Substitutions in an antibody Fv modelled against a Porphyromonas helix-turn-helix protein

The surface covered by the binder comprised the target's N-terminal helix, the end of a later helix, and the C-terminal strand and tail. The target was a helix-turn-helix domain-containing protein from Porphyromonas, possibly a single domain of it, and the binder was an antibody Fv. All structures were predicted, and every binding outcome was computed from them rather than measured.

Target sequence: MTAQEIQQEIGRLREEQKITKYKVIKDGVMSSTTAITNFESGAQTAQITTIERYLDYLGYKLEVVPQ

Starting Fv: VH: QVQLVQSGAEVKKPGSSVKVSCKASGGTLSNLVIGWVRQAPGQGLEWVGSVFALYGTTNYARKFQGRVTITADKSSNIAYMELTSLRFEDTAVYYCAREYAIRIGGFLIVNKGGMDVWGQGTTVTVSS VL: QSALTQPPSASGSPGQSVTISCTGTYNDGGYYSTVSWYQQHAGKVPKLMIFENNRRASGVPDRFSGSKSGNTASLTVSGLQAEDEADYYCSSYNYATDSVVFGGGTKLTVL

The two are predicted to dock like this:
């Protein structure tokens, strides 16, 4: 469930940075507001490459750490 | 809160090496990315490189590739930057700094170059 | 050589606003990530003021604001106070070189 938690955190970071869902689409990161809403809900695990692309857009790099 | 405390000033001759230490307190070094930034007298800030302390993985500015080694000793909670073949132009204040990061379960998401905690700086003077 | 261009100086009177530019920032998957801004008083260590283009670091007053549009990031200092007199640096991560790059710095003078 860690990937889904990261997806939810991406949503919080987007809101903290005051980036609208429309801006995310305009910048070519995601395809639609529905795709963003589904992704940020964390209901289904996204591909790691999608998670990394969104984090990259927000200025972040993903690192693996021991649990 | 994490604090970074650096080793004292150094005076070195051209061609020699210097190793600056950066001790973390108030938290463990293991979960940190430590960047190194220098500032020559009257000049701006210049990034040297970084280390992710947990795995010892490094990134160096191209300018310093081959002369710099950045390491982390998790047991002592100290990161190091060693610069070899010193030149007069290496005279600078050398800072260590923590990159901002968020921990989520088995992952750390690290802000690329956003350095929120800085050491006090270490003056390195290269003179004959 | 910095790829991030800042004016070497800026000035304003107490209570006014000053905007410092940082040009060359670019995040469409090729060159630069989000922009950070640092304040450095003479003889002191740098202090993070803004990161993620527009997010204030902890304890930074809201008269400091950041923005980014296209290739240019901006730091705006409103309600200028004497203690705002300092050097200001932008920085960003360059994807092509996998490195952090700093701008050349801007000396802000409060008149």
């Amino acid at each position: 469930m860690t990937a889904q938690e990261i997806q939810q955190e991406i949503g919080r970071l987007r809101e903290e940075q005051k980036i609208t869902k429309y801006k995310v689409i305009k910048d070519g990161v995601m395809s639609s507001t529905t795709a963003i809403t589904n992704f940020e809900s964390g209901a289904q695990t996204a591909q790691i490459t999608t998670i990394e692309r969104y984090l990259d857009y927000l200025g972040y790099k993903l690192e693996v750490v021991p649990q | 809160q994490v604090q970074l405390v650096q080793s004292g000033a150094e005076v070195k001759k051209p061609g020699s090496s210097v190793k600056v230490s950066c001790k973390a307190s108030g938290g463990t070094l293991s979960n940190l990315v430590i960047g190194w930034v220098r500032q020559a007298p009257g000049q701006g800030l210049e990034w040297v490189g970084s280390v992710f302390a947990l795995y010892g993985t490094t990134n160096y500015a191209r300018k310093f590739q081959g002369r710099v080694t950045i390491t982390a000793d998790k047991s002592s909670n100290i990161a190091y930057m060693e610069l070899t073949s010193l030149r007069f132009e290496d005279t600078a204040v050398y800072y260590c700094a923590r990159e901002y990061a968020i921990r989520i379960g088995g992952f750390l998401i690290v802000n690329k170059g956003g350095m929120d905690v800085w050491g006090q700086g270490t003056t390195v003077t290269v003179s004959s | 050589q910095s790829a991030l261009t800042q004016p070497p100086s800026a000035s304003g009177s107490p209570g006014q606003s000053v905007t410092i530019s940082c040009t060359g920032t670019y995040n469409d998957g090729g060159y630069y990530s989000t922009v950070s801004w640092y304040q450095q008083h003479a003889g002191k260590v740098p202090k993070l003021m803004i990161f993620e283009n527009n997010r204030r670091a902890s304890g930074v007053p809201d008269r400091f604001s950041g923005s980014k549009s296209g290739n240019t990031a901006s730091l705006t200092v409103s309600g200028l106070q004497a203690e705002d007199e300092a050097d200001y640096y932008c920085s960003s991560y360059n994807y092509a070189t996998d490195s952090v790059v700093f701008g050349g710095g801007t000396k802000l003078t409060v008149l």

Binder residues carry the prefix H: (heavy chain) or L: (light chain), and target residues carry none. Numbering is sequential along each chain and follows no antibody convention.

In the starting model, CDR-H3 ran alongside the target's C-terminal strand, with backbone hydrogen bonds from H:G106 to V65, H:L108 to E63, H:V110 to K61 and H:K112 to G59. Its side chains reached the adjoining helices, while CDR-H2 covered E63 through P66. The light chain made polar contacts with E16, Q17, D56 and Y60. Each variant was built on the best design so far, called the template, and compared with it.

(1) L:R55G caused a large decrease in predicted affinity. The arginine, in CDR-L2, had formed a salt bridge with E16 near the end of the N-terminal helix, whereas glycine made no stable contact with the target. Loss of this charge pair was the likely cause, although glycine may also have made the loop more flexible. The starting design remained the template.

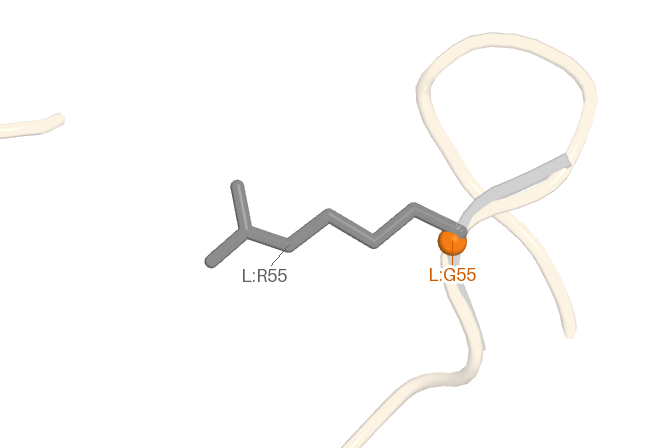
L:R55G, with the earlier binder superposed on the new pose and no target residue near enough to draw; close-ups show the old side chain in gray, the new one in orange and target residues in blue. Dashes in these pictures mark polar contacts in a single prediction; the text goes by what most predictions agree on, which may be fewer bonds.

(2) H:Y55F ranked worse. This CDR-H2 tyrosine had rested against V64 and hydrogen-bonded to its backbone. Phenylalanine, which lacks the hydroxyl, lost that bond and only grazed V64. The hydroxyl therefore appeared both to satisfy an exposed backbone group of the strand and to hold the ring in place. The substitution was not kept.

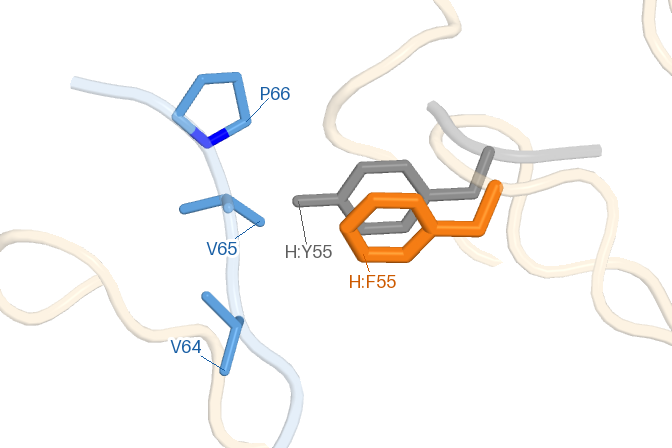
H:Y55F with target residues V64, V65 and P66.

(3) H:G106A was predicted to be neutral. Alanine preserved the backbone hydrogen bond between this CDR-H3 position and V65, and added contact with the terminal residue Q67. The site evidently had room for a side chain, but a methyl group against the polar tail brought no clear gain. The template was unchanged.

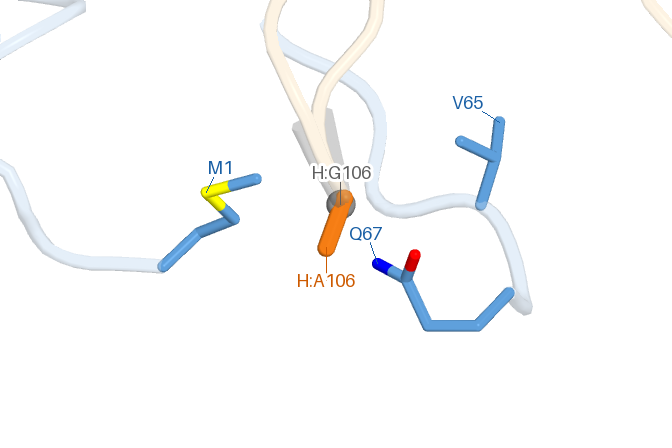
H:G106A with target residues M1, V65 and Q67.

(4) H:F52T + H:G105Q was predicted to destabilize the complex. In CDR-H2, H:F52 had lain against E63, which the smaller threonine scarcely reached. In CDR-H3, H:G105 had been only marginally in contact with T2 and V65, and glutamine gained a hydrogen bond to T2. Nearby, H:R103 lost its contact with V65 and its hydrogen bond to the P66 backbone. These losses may have outweighed the new bond, but the effects of the two substitutions could not be separated. Neither was retained.

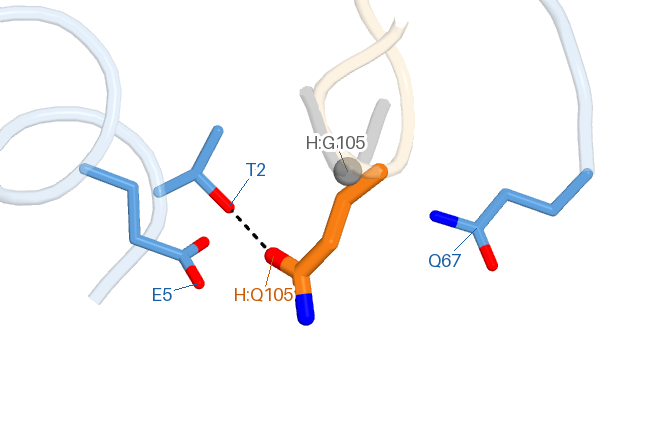
H:G105Q with target residues T2, E5 and Q67.

(5) With H:I109P, predicted binding was much weaker. The isoleucine had fitted against L55, Y60 and L62, a hydrophobic patch where the later helix meets the strand. The proline variant could not be placed reliably on the target, so its contacts were unknown. Proline has less reach and restricts the backbone, and here it fell between H:L108 and H:V110, both paired with the target strand. It plausibly disturbed side-chain burial and strand pairing together, and isoleucine was kept.

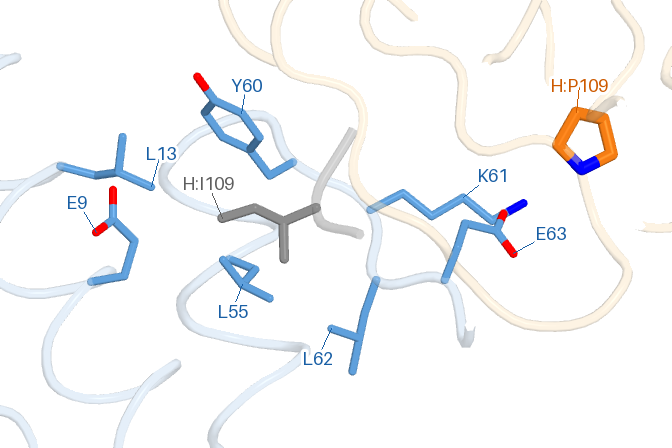
H:I109P, superposed on the earlier design's pose, with target residues E9, L13, L55, Y60, K61, L62 and E63.

(6) H:G106N increased predicted affinity. Asparagine maintained the backbone bond to V65 and, like alanine in variant 3, contacted Q67, but it also formed a hydrogen bond with that residue. The comparison with alanine suggested that a small polar amide suited the tail better than a methyl group. Because a chain terminus tends to be mobile, this particular bond was a tentative explanation. The variant became the template.

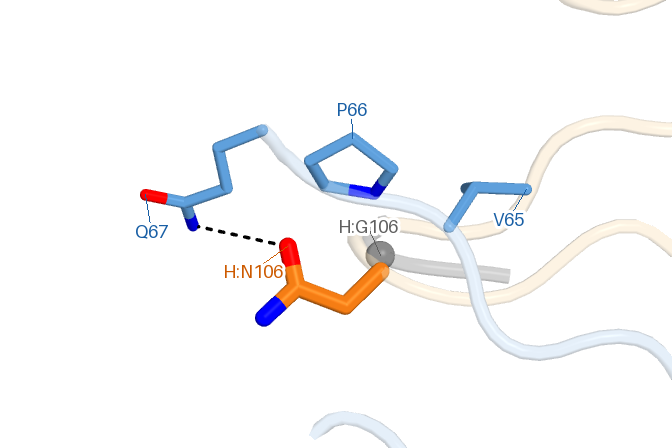
H:G106N with target residues V65, P66 and Q67.

(7) L:T34K was predicted to be beneficial. The CDR-L1 threonine had made only glancing contact with Q17, L58 and G59. Lysine hydrogen-bonded to Q17 and to the backbone of Y57, and lay along L58 and G59. Its length probably let it span a gap that threonine could not, placing an amino group at the C-terminal end of a helix, where free carbonyls favor a positive charge. It was carried forward alongside H:G106N.

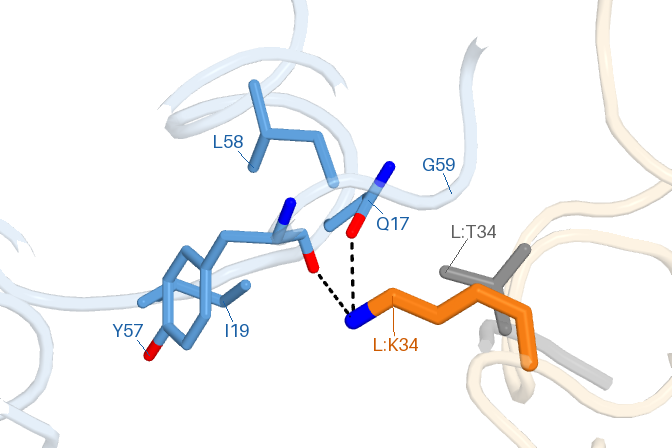
L:T34K with target residues Q17, I19, Y57, L58 and G59.

(8) H:N106K + H:F107L gave weaker predicted binding. Lysine kept the V65 backbone bond and the Q67 contact, which were all that asparagine showed in the current template model. H:F107 had bridged T2 and I6 on the N-terminal helix and L62 and V64 on the strand, while leucine reached T2, I6 and L62 but not V64. Poorer filling of this groove was a reasonable explanation, though the lysine could also have contributed. Both substitutions were dropped.

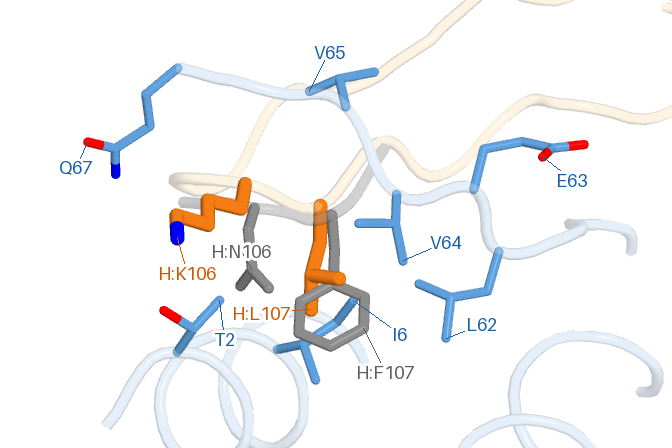
H:N106K + H:F107L with target residues T2, I6, L62, E63, V64, V65 and Q67.

(9) H:F52I ranked far worse. Isoleucine still lay against E63, as phenylalanine had, so the contacts did not explain the size of the effect. A flat ring may cover the glutamate side chain, or support the neighboring binder loops, better than a β-branched residue can. This would be consistent with variant 4, although the threonine there was accompanied by a second substitution and the decline was smaller. Phenylalanine stayed in the template.

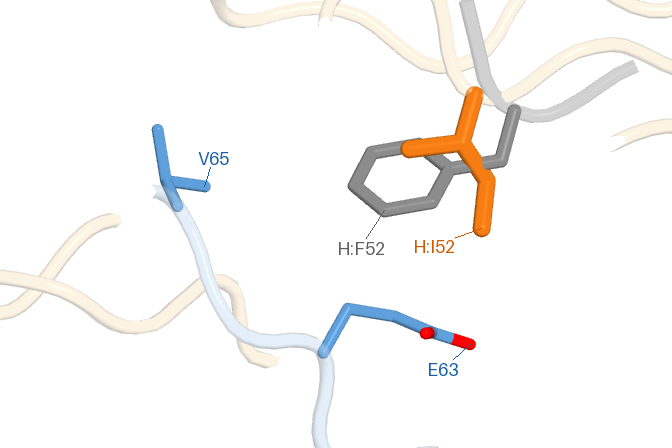
H:F52I with target residues E63 and V65.

(10) H:Y55P + H:V110R was predicted to be strongly deleterious. Proline lost the tyrosine's hydrogen bond to the V64 backbone and had no persistent target contact. H:L54 also came away from V65 and P66, and H:R103 lost its bond to the P66 backbone. Arginine at H:110 preserved the backbone bond to K61 and added packing and a salt bridge with E63, while H:I109 gained contact with E9. Given variant 2, disruption of CDR-H2 by proline was the likelier cause, but arginine was not tested alone and its own effect remained unknown. The pair was rejected.

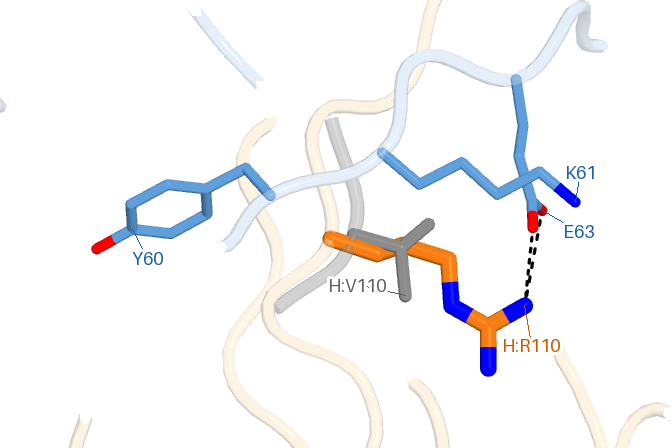
H:V110R with target residues Y60, K61 and E63.

(11) H:N111L left predicted affinity essentially unchanged. In the template, this CDR-H3 asparagine both touched Y60 and hydrogen-bonded to it, and leucine kept only the packing. Either the bond contributed little or nonpolar contact with the ring made up for it. Asparagine was retained.

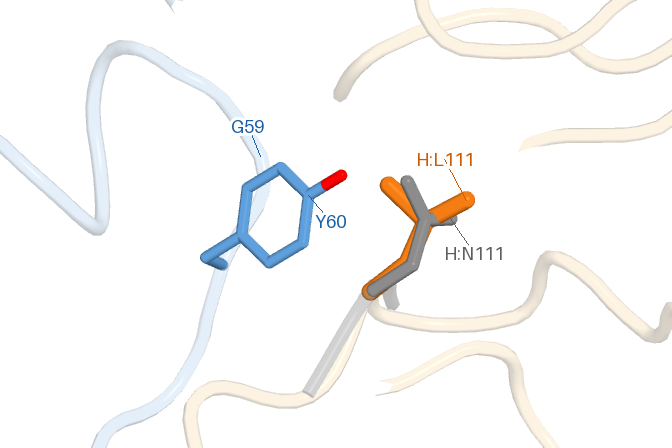
H:N111L with target residues G59 and Y60.

(12) For H:Y100K, predicted affinity decreased sharply. The tyrosine, near the base of CDR-H3, had sat against Y60, whereas lysine formed no lasting target contact. The hydrogen bond from H:N111 to Y60 also disappeared, but variant 11 had shown that this loss could be tolerated. The decrease more probably reflected replacement of an aromatic partner for Y60 with a flexible, charged chain. The template stood.

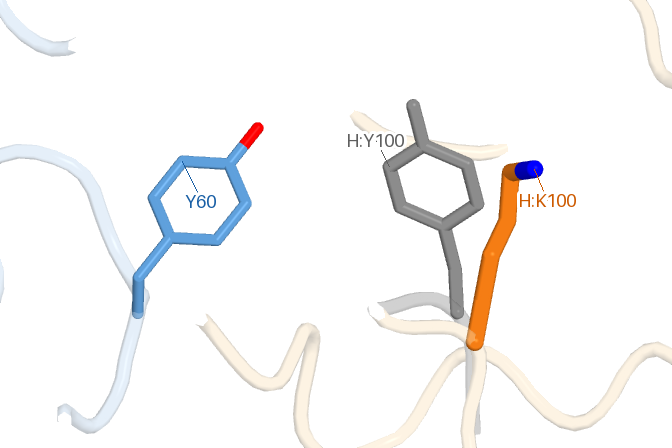
H:Y100K with target residue Y60.

(13) H:I104F was predicted to destabilize the complex substantially. Phenylalanine contacted E5, I6 and E9 on the N-terminal helix, just as isoleucine had, but the surrounding CDR-H3 contacts shifted. H:I102 lost E9, H:R103 lost V65, and H:N111 lost its hydrogen bond to Y60, while H:N106 gained a further bond to the V65 backbone. The ring may have been too bulky to sit on the helix without displacing the loop. It was not adopted.

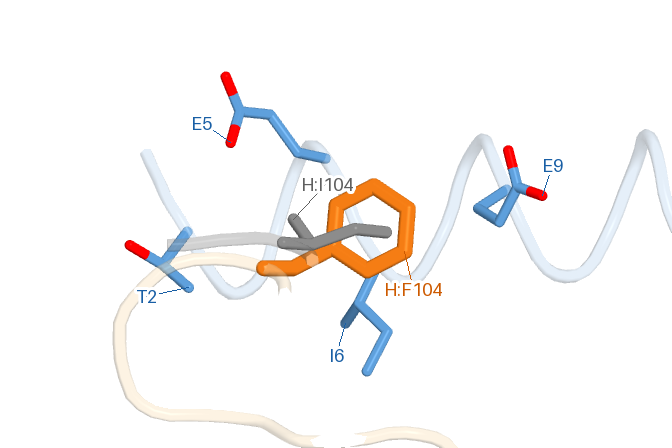
H:I104F with target residues T2, E5, I6 and E9.

(14) H:L54A + L:T97L ranked better. In CDR-H2, leucine had contacted V65 and P66, and alanine kept only P66. Position L:97, in CDR-L3, made no consistent target contact as either threonine or leucine. The hydrogen bonds from H:R103 to the P66 backbone and from L:Y95 to the D56 backbone were also lost. The contacts thus offered no explanation for the improvement, which could not be assigned to either substitution. Both entered the template.

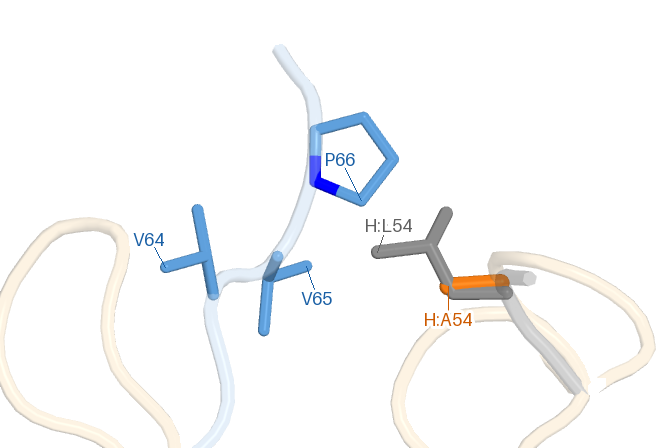
H:L54A with target residues V64, V65 and P66.

(15) L:Y32Q ranked about level with the template. Neither tyrosine nor glutamine at this CDR-L1 position engaged the target steadily, which probably accounted for the tolerance. Contacts appeared elsewhere, between H:I109 and I6, L:Y31 and Y57, and L:K34 and G59, but brought no net predicted benefit. The substitution was not carried forward.

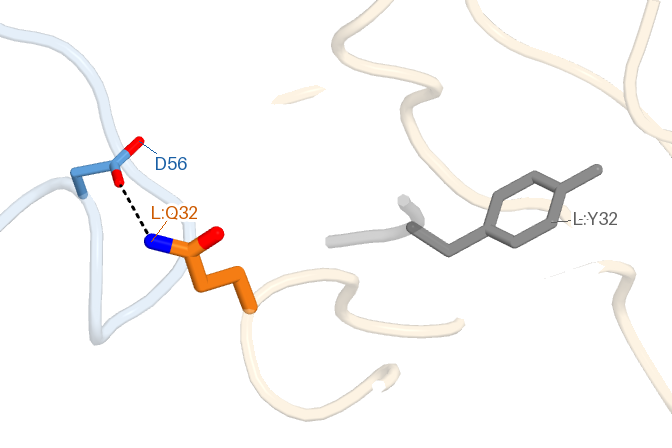
L:Y32Q, with the earlier binder superposed on the new pose and target residue D56 drawn.

The best design overall was variant 14, which carried H:L54A + H:G106N + L:T34K + L:T97L. It ranked far better than the starting design, and its interface was predicted with confidence. In its final model H:N106 kept only the backbone bond to V65, so the Q67 interaction was not a dependable feature.

Final Fv: VH: QVQLVQSGAEVKKPGSSVKVSCKASGGTLSNLVIGWVRQAPGQGLEWVGSVFAAYGTTNYARKFQGRVTITADKSSNIAYMELTSLRFEDTAVYYCAREYAIRIGNFLIVNKGGMDVWGQGTTVTVSS VL: QSALTQPPSASGSPGQSVTISCTGTYNDGGYYSKVSWYQQHAGKVPKLMIFENNRRASGVPDRFSGSKSGNTASLTVSGLQAEDEADYYCSSYNYALDSVVFGGGTKLTVL

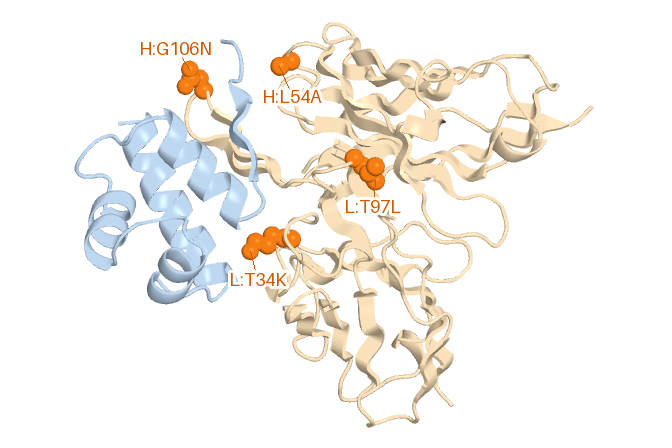
The final complex, with the target in pale blue, the binder in pale orange and the side chains that differ from the start as orange spheres.

Overall, the predictions favored a binder whose CDR-H3 paired with the target backbone from G59 to V65 and filled the adjacent groove with well-fitted hydrophobic side chains. These were isoleucine at H:109 against L55 and Y60, isoleucine at H:104 against the N-terminal helix and, on less direct evidence, phenylalanine at H:107. Aromatic residues were preferred at H:100 against Y60 and at H:52 against E63, and H:55 called for a tyrosine able to bond to the V64 backbone. Around this core, the models favored arginine at L:55 opposite E16, lysine at L:34 reaching Q17 and the Y57 backbone, and asparagine at H:106. Positions H:111 and L:32 tolerated the substitutions tried, and alanine at H:54 and leucine at L:97 were supported only as a pair. The polar contacts of H:K112 and L:Y95 with D56, and of L:E52 with Q17 and Y60, persisted but were not tested. The predictions argued against proline in the paired segment and probably at H:55, a bulky ring at H:104, and removal of the aromatic contacts, the H:55 hydroxyl or the salt bridge to E16.